# Reading a nanobody interface through its side chains

Our target was a BspA family leucine-rich repeat surface protein from Helicobacter.

Target sequence: MGDIDVSAVTDMGELFERSKRTDFSGIESWDASQVTDVSSMFFRAEFFNTDISKWNVSNVKNMSRMFSWATSFNQPLESWDISKVENMDSMFYGAESFSQMLDSWNLSVEKLKKYFEKHDDF

Starting nanobody, numbered sequentially along the chain: QVQLVESGGGMVQPGGSLRLSCAASGFTFRGYIMSWVRRAPGKGPEWVSTIIEMLGQINYADSVKGRFTISRDNAKNTLYLQMNSLKPEDTALYYCAAESLSDSVEHWGQGTQVTVSS

Structure prediction before any mutation:
Amino acid sequence: MGDIDVSAVTDMGELFERSKRTDFSGIESWDASQVTDVSSMFFRAEFFNTDISKWNVSNVKNMSRMFSWATSFNQPLESWDISKVENMDSMFYGAESFSQMLDSWNLSVEKLKKYFEKHDDF
Amino acid sequence: QVQLVESGGGMVQPGGSLRLSCAASGFTFRGYIMSWVRRAPGKGPEWVSTIIEMLGQINYADSVKGRFTISRDNAKNTLYLQMNSLKPEDTALYYCAAESLSDSVEHWGQGTQVTVSS
């Protein structure tokens, strides 16, 4: 998927929701700089574990449920600029393999808990 | 299954030092909020220190700042409390506690006794 040009895309919400793909090769190089919404992008994408640490997410506003139940996902996210993100609720709910450091995000413990808990609007 | 076993307590003179250990099993520290809590004779529980591994955050109660240091060894899955400049008021049963980030369920060890007296 590295030959897919996504540089003009603004909405990636649900793009790989419930995906059964085992190979996401090429998305590492996607230009996400215009993306504002990644909500549920990998919700229940159980085999997803591609290194997306290099994505430019600096314009993203909504990451809610992005990796919820992405049970294989464990890639570093600490380099992401999340300064414009307004919603990360349940981002990691059910992401059973995720154990990366998030110290660069300057979170309160209360915000961190919201990323791991079930969101009531399911 | 989450288990926490504290050790390293004992009797020490004022001004002395002890290091407490909490051997943990059934989880990794990054998914948890790890704390030391103490209960002095005739008193309720008093929070001592917390480490939130995923955030790289450490906090201390004012009564122990500058004297106590919380740390961990992730390879041994062990939490530590280094206690220096001990005072009689530090006498307590010291507990290791773990709170899951995902469901807020708390787990507690049995405690280890620290006694600071001449």

The structures and binding effects we will discuss were all predicted by a model, and experiments might tell a different story.

## 1. p.Met54Arg

With p.Met54Arg made in the binder, binding was predicted to be far poorer than for the starting design, our current lead. Met54, in CDR2, had nestled among the target's Phe98, Leu102, Leu112 and Phe116, while its backbone formed hydrogen bonds with the backbone of target Leu102 and Asp103. With arginine there, the nanobody could not be placed reliably. The likely trouble was a charge forced into oily surroundings, and methionine stayed.

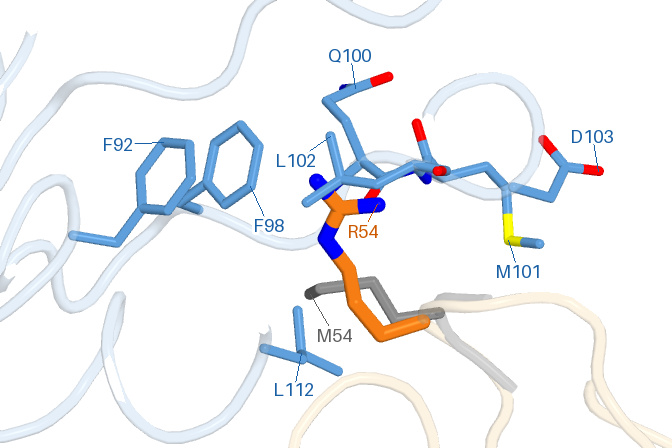
Here is p.Met54Arg laid onto the earlier pose, with the old side chain gray, the new one orange and target residues, including Phe98, Leu102 and Leu112, blue. Dashes in these pictures mark polar contacts in a single prediction; the description keeps to bonds found in a majority of the models.

## 2. p.Glu53Met

One position earlier in CDR2 came p.Glu53Met, and the computed outcome for binding was a steep decline. Glu53 had only grazed the target's Met101, yet the variant had no dependable bound arrangement. The contacts did not explain so large a loss. Perhaps glutamate helped the loop hold its shape; in any case, it was kept.

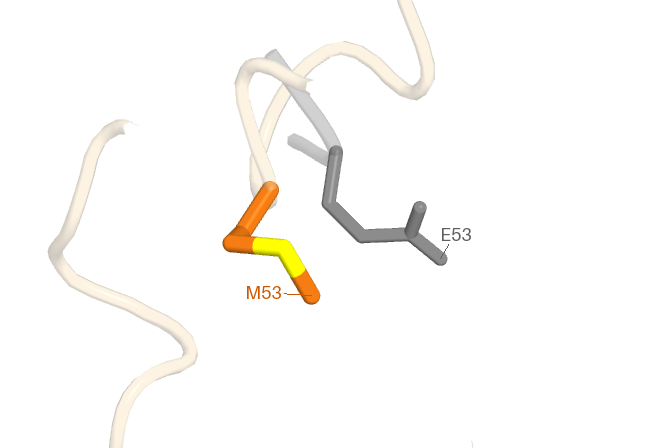
This is p.Glu53Met, with no target residue near enough to be drawn.

## 3. p.Leu55Arg and p.Ser102Phe

Together, p.Leu55Arg in CDR2 and p.Ser102Phe in CDR3 were expected to be highly detrimental to binding relative to the current lead. Binder Leu55 had rested against three target leucines, Leu102, Leu107 and Leu112, whereas binder Ser102 had merely brushed target Phe116 and Glu117. No convincing complex emerged, and the pair was dropped. We might suspect the charge among those leucines, but this variant could not separate it from the bulky new ring.

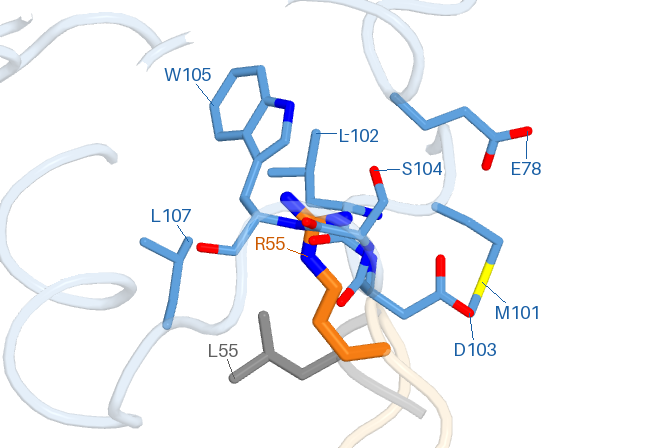
We see p.Leu55Arg on the earlier pose, near target Leu102, Asp103, Trp105 and Leu107.

## 4. p.Gly56Ala

In modelled binding, the p.Gly56Ala variant outperformed the current lead. Glycine at this CDR2 position had hardly reached the target's Met101 and Asp103. Alanine settled against Asp103, and over in CDR3, binder Ser102 gained contact with target Phe116. The added methyl group may have filled a small gap, and because alanine allows fewer backbone conformations than glycine, it may also have steadied the loop. This variant became the current lead.

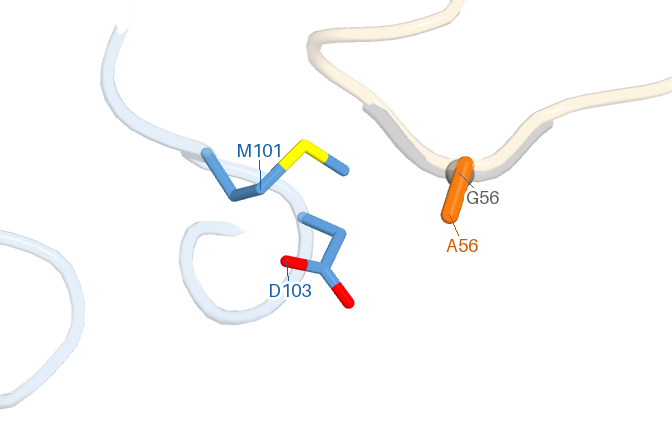
The change p.Gly56Ala appears beside target Met101 and Asp103.

## 5. p.Met54Leu

Carrying p.Met54Leu, the binder was predicted to attach much less firmly. Methionine's fit among the target's phenylalanines and leucines gave way to an uncertain placement, so the change was discarded. Notice that leucine is hydrophobic too, and similar in size. It is branched, however, which suggested that this site needed the reach and flexibility of methionine's slender chain.

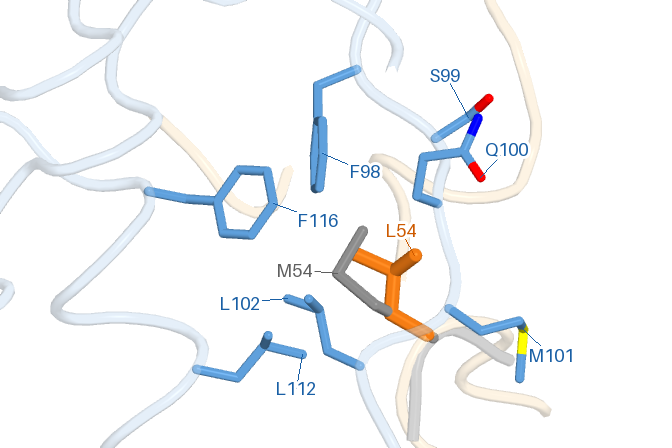
Target Phe98, Leu102, Leu112 and Phe116 are among the residues around p.Met54Leu.

## 6. p.Ser104Gly

When p.Ser104Gly was made in CDR3, predicted binding was comparable to that of the current lead. Binder Ser104 had made only a glancing contact with target Lys113, and glycine made no lasting one. Binder Ser102 also came away from target Phe116. Neither contact, it seemed, had been contributing much. With nothing gained, Ser104 remained.

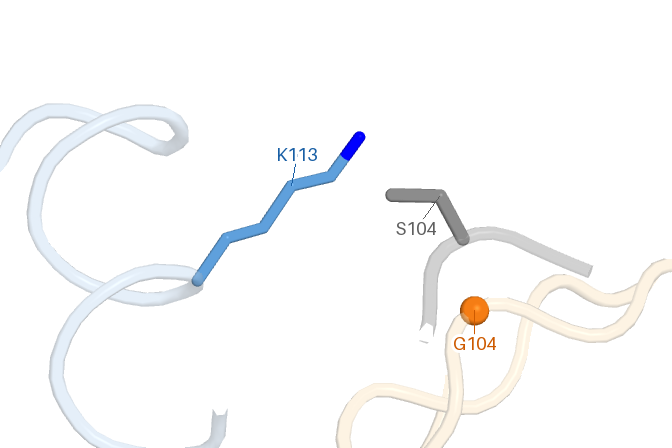
Here p.Ser104Gly is shown with target Lys113.

## 7. p.Gln57Ile and p.Leu101Asp

The binder next received p.Gln57Ile and p.Leu101Asp, and the result was a sharp fall in computed binding. In CDR2, Gln57 had formed a hydrogen bond to the backbone of target Leu107; in CDR3, Leu101 had leaned on target Leu112 and Phe116, both helical residues. Isoleucine's side chain cannot make that bond, and aspartate is costly to bury against nonpolar groups. Either could explain why no trustworthy complex was found, and neither was kept.

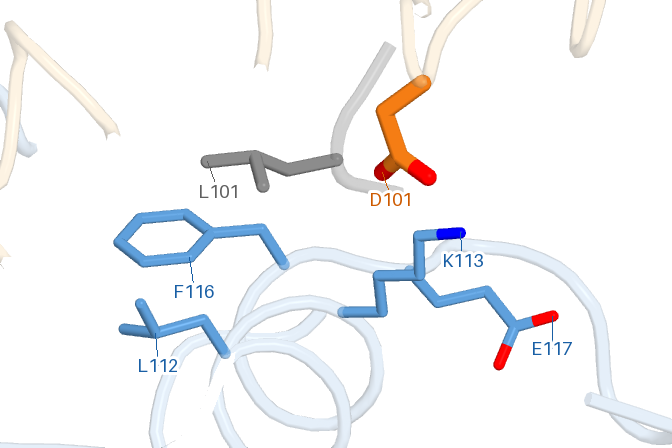
This view shows p.Leu101Asp with target Leu112, Lys113, Phe116 and Glu117.

## 8. p.Gly31Arg

Relative to the current lead, p.Gly31Arg was predicted to benefit binding. Glycine at this CDR1 position had made no consistent contact. Arginine reached a target loop, formed hydrogen bonds to the backbone of Ala95 and Phe98, and lay along Glu96, Phe98 and Ser99. Meanwhile, binder Met54 picked up target Ser99, and binder Ser102 let go of target Phe116.

Why might arginine have suited this spot? Its long side chain ends in several hydrogen bond donors, good partners for backbone carbonyls, and the target's acidic Glu96 may have welcomed the charge. Arg31 joined Ala56 in the current lead.

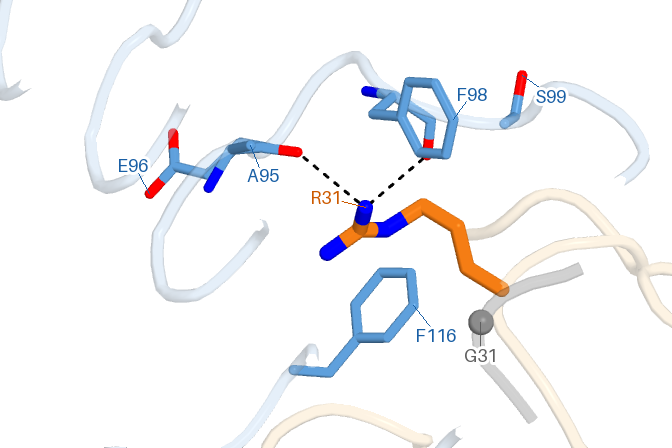
We see p.Gly31Arg with target Ala95, Glu96, Phe98 and Ser99.

## 9. p.Met54Glu

The p.Met54Glu variant fell far short of the current lead in modelled binding. Methionine had been touching target Phe98, Ser99, Leu102, Leu112 and Phe116, and with glutamate the binding geometry was unresolved. Glutamate has much of methionine's reach, but its carboxylate would probably have had to shed water in a largely nonpolar site. Charges of both signs had now fared badly here, and Met54 was retained.

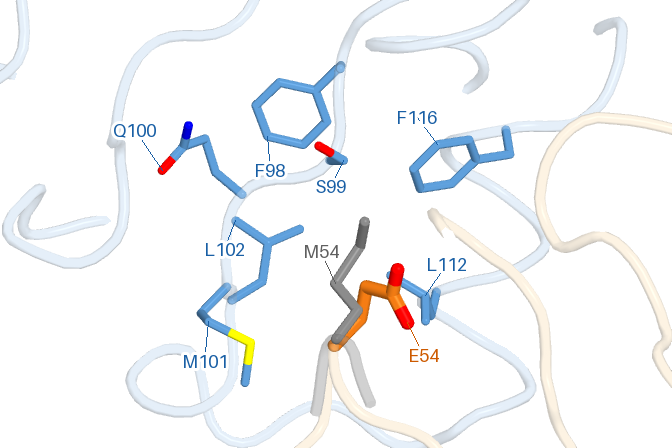
The earlier pose is overlaid with p.Met54Glu, among target Phe98, Leu102, Leu112 and Phe116.

## 10. p.Leu101Lys

With p.Leu101Lys, the binder was expected to hold the target far less firmly. Leucine had covered the target's Leu112 and Phe116, while the lysine variant found no well-defined position and was set aside. This time the change at binder position 101 came alone. The simplest reading, which also fitted the earlier aspartate, was that this hydrophobic face of the helix tolerated charge poorly.

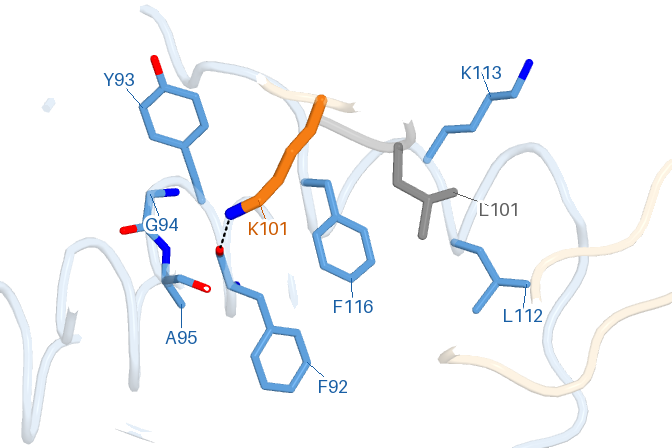
Here is p.Leu101Lys, with target residues including Leu112, Lys113 and Phe116.

## 11. p.Arg30Tyr and p.Ala56Ile

Once p.Arg30Tyr and p.Ala56Ile were made together, predicted binding was much poorer. In CDR1, tyrosine preserved Arg30's contact with target Ser99 and Met101 but lost its hydrogen bond to the Ser99 backbone. In CDR2, isoleucine touched target Met101 as well as Asp103. Binder Arg31 and Met54 both lost contact with target Ser99. The missing bond, crowding by the isoleucine, or both could have been responsible, and the current lead stood.

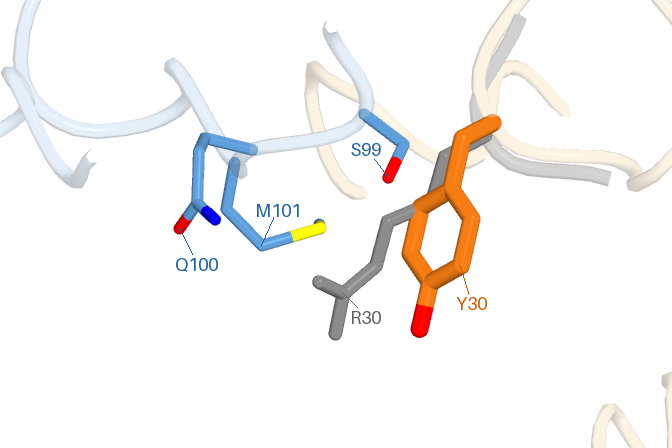
The change p.Arg30Tyr is drawn beside target Ser99, Gln100 and Met101.

## 12. p.Arg30Ser

Then p.Arg30Ser was made alone, and the modelled outcome for binding was a decline. Ser30 still formed a hydrogen bond to the backbone of target Ser99, but no longer lay against Ser99 and Met101. Binder Leu55 gained target Val109, while binder Arg31 lost target Ser99 and binder Met54 lost its packing against target Leu102. The hydrogen bond alone was apparently insufficient, with arginine's length supplying useful contact. Arg30 stayed.

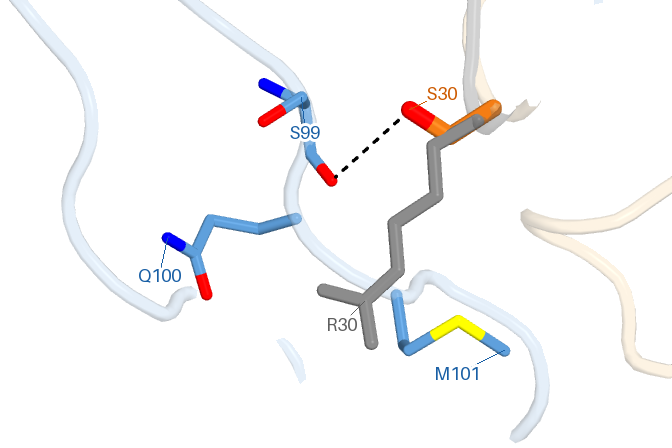
This is p.Arg30Ser, with target Ser99, Gln100 and Met101.

## 13. p.Arg30Lys and p.Met54Ala

Compared with the current lead, p.Arg30Lys with p.Met54Ala was predicted to be very harmful to binding. The variant could not be positioned with any certainty and went no further. Lysine kept the charge but lacked the guanidinium group Arg30 had offered near target Ser99, and alanine removed most of the side chain that had met target Phe98, Leu102, Leu112 and Phe116. Earlier variants made position 54 the stronger suspect, though this pair could not settle it.

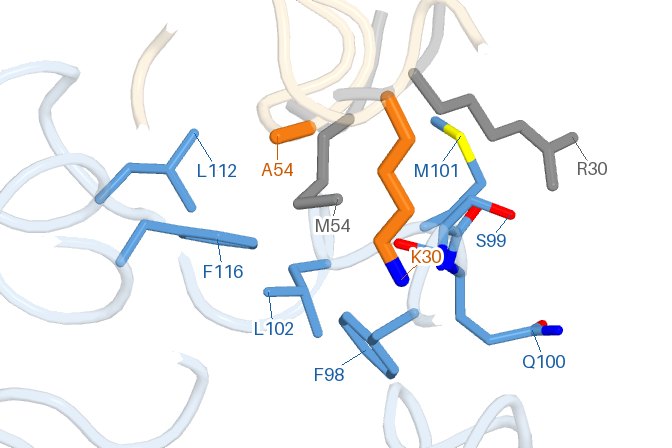
Both p.Met54Ala and p.Arg30Lys are laid onto the earlier pose, near target Phe98, Ser99, Met101 and Leu102.

## 14. p.Ile52Val and p.Glu99Tyr

The variant combining p.Ile52Val and p.Glu99Tyr surpassed the current lead in computed binding. In CDR2, Ile52 had pressed on target Val109, and the smaller valine only skimmed Val109 and Leu112. In CDR3, Glu99's salt bridge to target Lys113 was replaced by tyrosine lying against that lysine. Binder Ile33 also gained contact with Lys113, while binder Met54 lost target Leu112.

Remember that lysine has a long hydrocarbon stem, which an aromatic ring can cover. That may have repaid the lost salt bridge, or valine may have let the surfaces settle differently. Neither change was tested alone, and both entered the current lead.

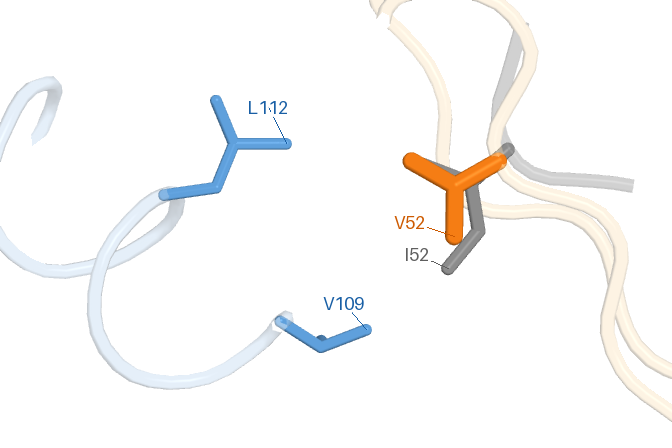
We see p.Ile52Val next to target Val109 and Leu112.

## 15. p.Leu55Asp

Bearing p.Leu55Asp, the binder was predicted to attach far more weakly. Leu55's contacts with target Leu102, Leu107 and Leu112 gave way to a complex too uncertain to interpret. A short, charged side chain was presumably a poor partner for that leucine cluster, in keeping with the earlier pair that put arginine here. Leucine was kept.

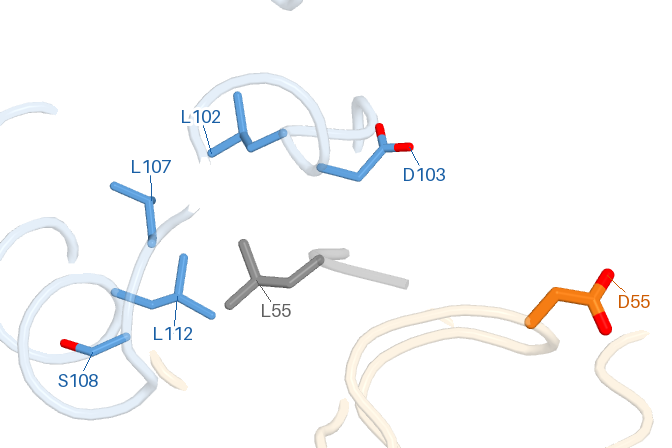
On the earlier pose, p.Leu55Asp appears with target Leu102, Leu107 and Leu112.

## 16. p.Val52Thr and p.Leu101Ile

With p.Val52Thr and p.Leu101Ile in place, binding was expected to be far poorer. Both changes looked mild, yet no reliable bound structure resulted. Threonine introduced a hydroxyl where valine had just reached target Val109 and Leu112. Isoleucine moved the branch point of the side chain that had fitted against target Leu112 and Phe116. Polarity, shape or both may have mattered, and the pair was rejected.

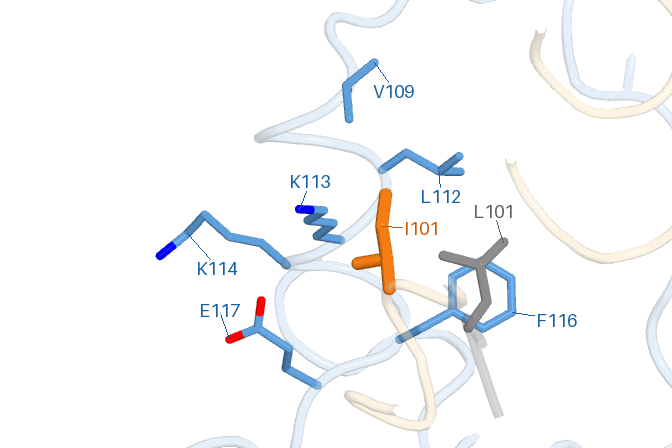
Here p.Leu101Ile is placed on the earlier pose, near target Leu112, Lys113 and Phe116.

## 17. p.Met54Ala

The change p.Met54Ala was now made by itself, and the outcome was a large drop in predicted binding. In the current lead, Met54 touched target Phe98, Ser99, Leu102 and Phe116 and made backbone hydrogen bonds with Leu102 and Asp103. Alanine could in principle make the same bonds, but it yielded no credible placement. That pointed to the side chain as an anchor, and methionine remained.

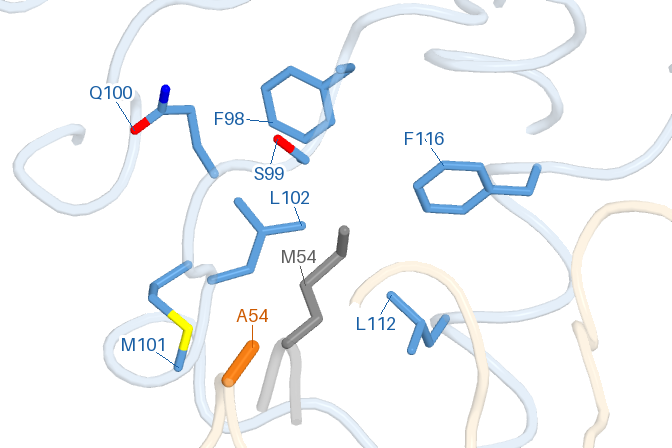
Target Phe98, Ser99, Leu102 and Phe116 are shown with p.Met54Ala on the earlier pose.

## 18. p.Arg31Gln

In modelled binding, the p.Arg31Gln variant trailed the current lead by a wide margin. Arginine's hydrogen bonds to the backbone of target Ala95 and Phe98 disappeared, along with its contact with Glu96. Glutamine scarcely reached Phe98, and the nanobody shifted on the target. Being polar was evidently not enough; arginine's length, charge or arrangement of donors seemed to matter. Arg31 was retained.

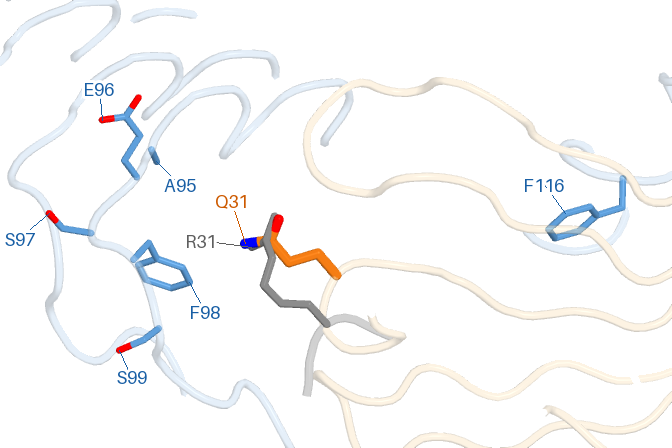
This view shows p.Arg31Gln with target Ala95, Glu96 and Phe98.

## What the predictions favored

The best design overall carried p.Gly31Arg, p.Ile52Val, p.Gly56Ala and p.Glu99Tyr. It was predicted to bind far better than the starting nanobody, and its interface was modelled with confidence.

Final sequence: QVQLVESGGGMVQPGGSLRLSCAASGFTFRRYIMSWVRRAPGKGPEWVSTIVEMLAQINYADSVKGRFTISRDNAKNTLYLQMNSLKPEDTALYYCAAYSLSDSVEHWGQGTQVTVSS

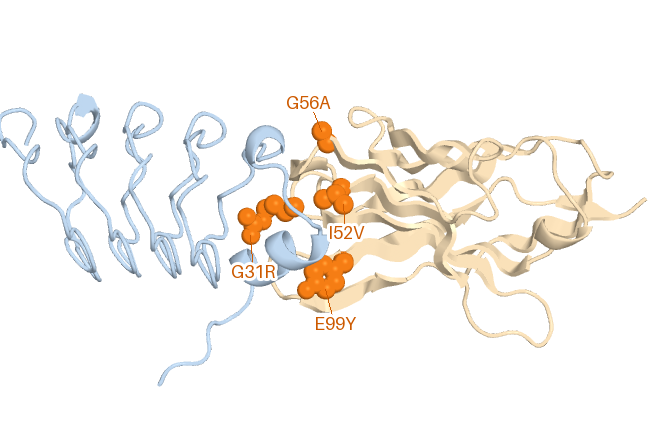
The whole final complex shows the target in pale blue, the binder in pale orange and the side chains that differ from the start as orange spheres.

So what did this target want? At the centre, the predictions favored well-fitted hydrophobic side chains: binder Met54 against target Phe98, Leu102 and Phe116, binder Leu55 against the leucine cluster, and binder Leu101 against the helix at Leu112 and Phe116.

Around that centre, they favored hydrogen bonds to the target's loop backbone, from binder Arg31 to Ala95 and Phe98, and from binder Arg30 to Ser99. Binder Gln57 made another, to Leu107, although its worth was never isolated. Alanine was preferred over glycine at binder position 56, and Val52 with Tyr99 was favored as a pair, with Tyr99 and binder Ile33 both meeting target Lys113.

The predictions argued against charge at binder positions 54, 55 and 101, against shortening either CDR1 arginine, and against replacing Met54 even with leucine. They also favored keeping binder Glu53, a reminder that a residue with almost no target contact may still be costly to change.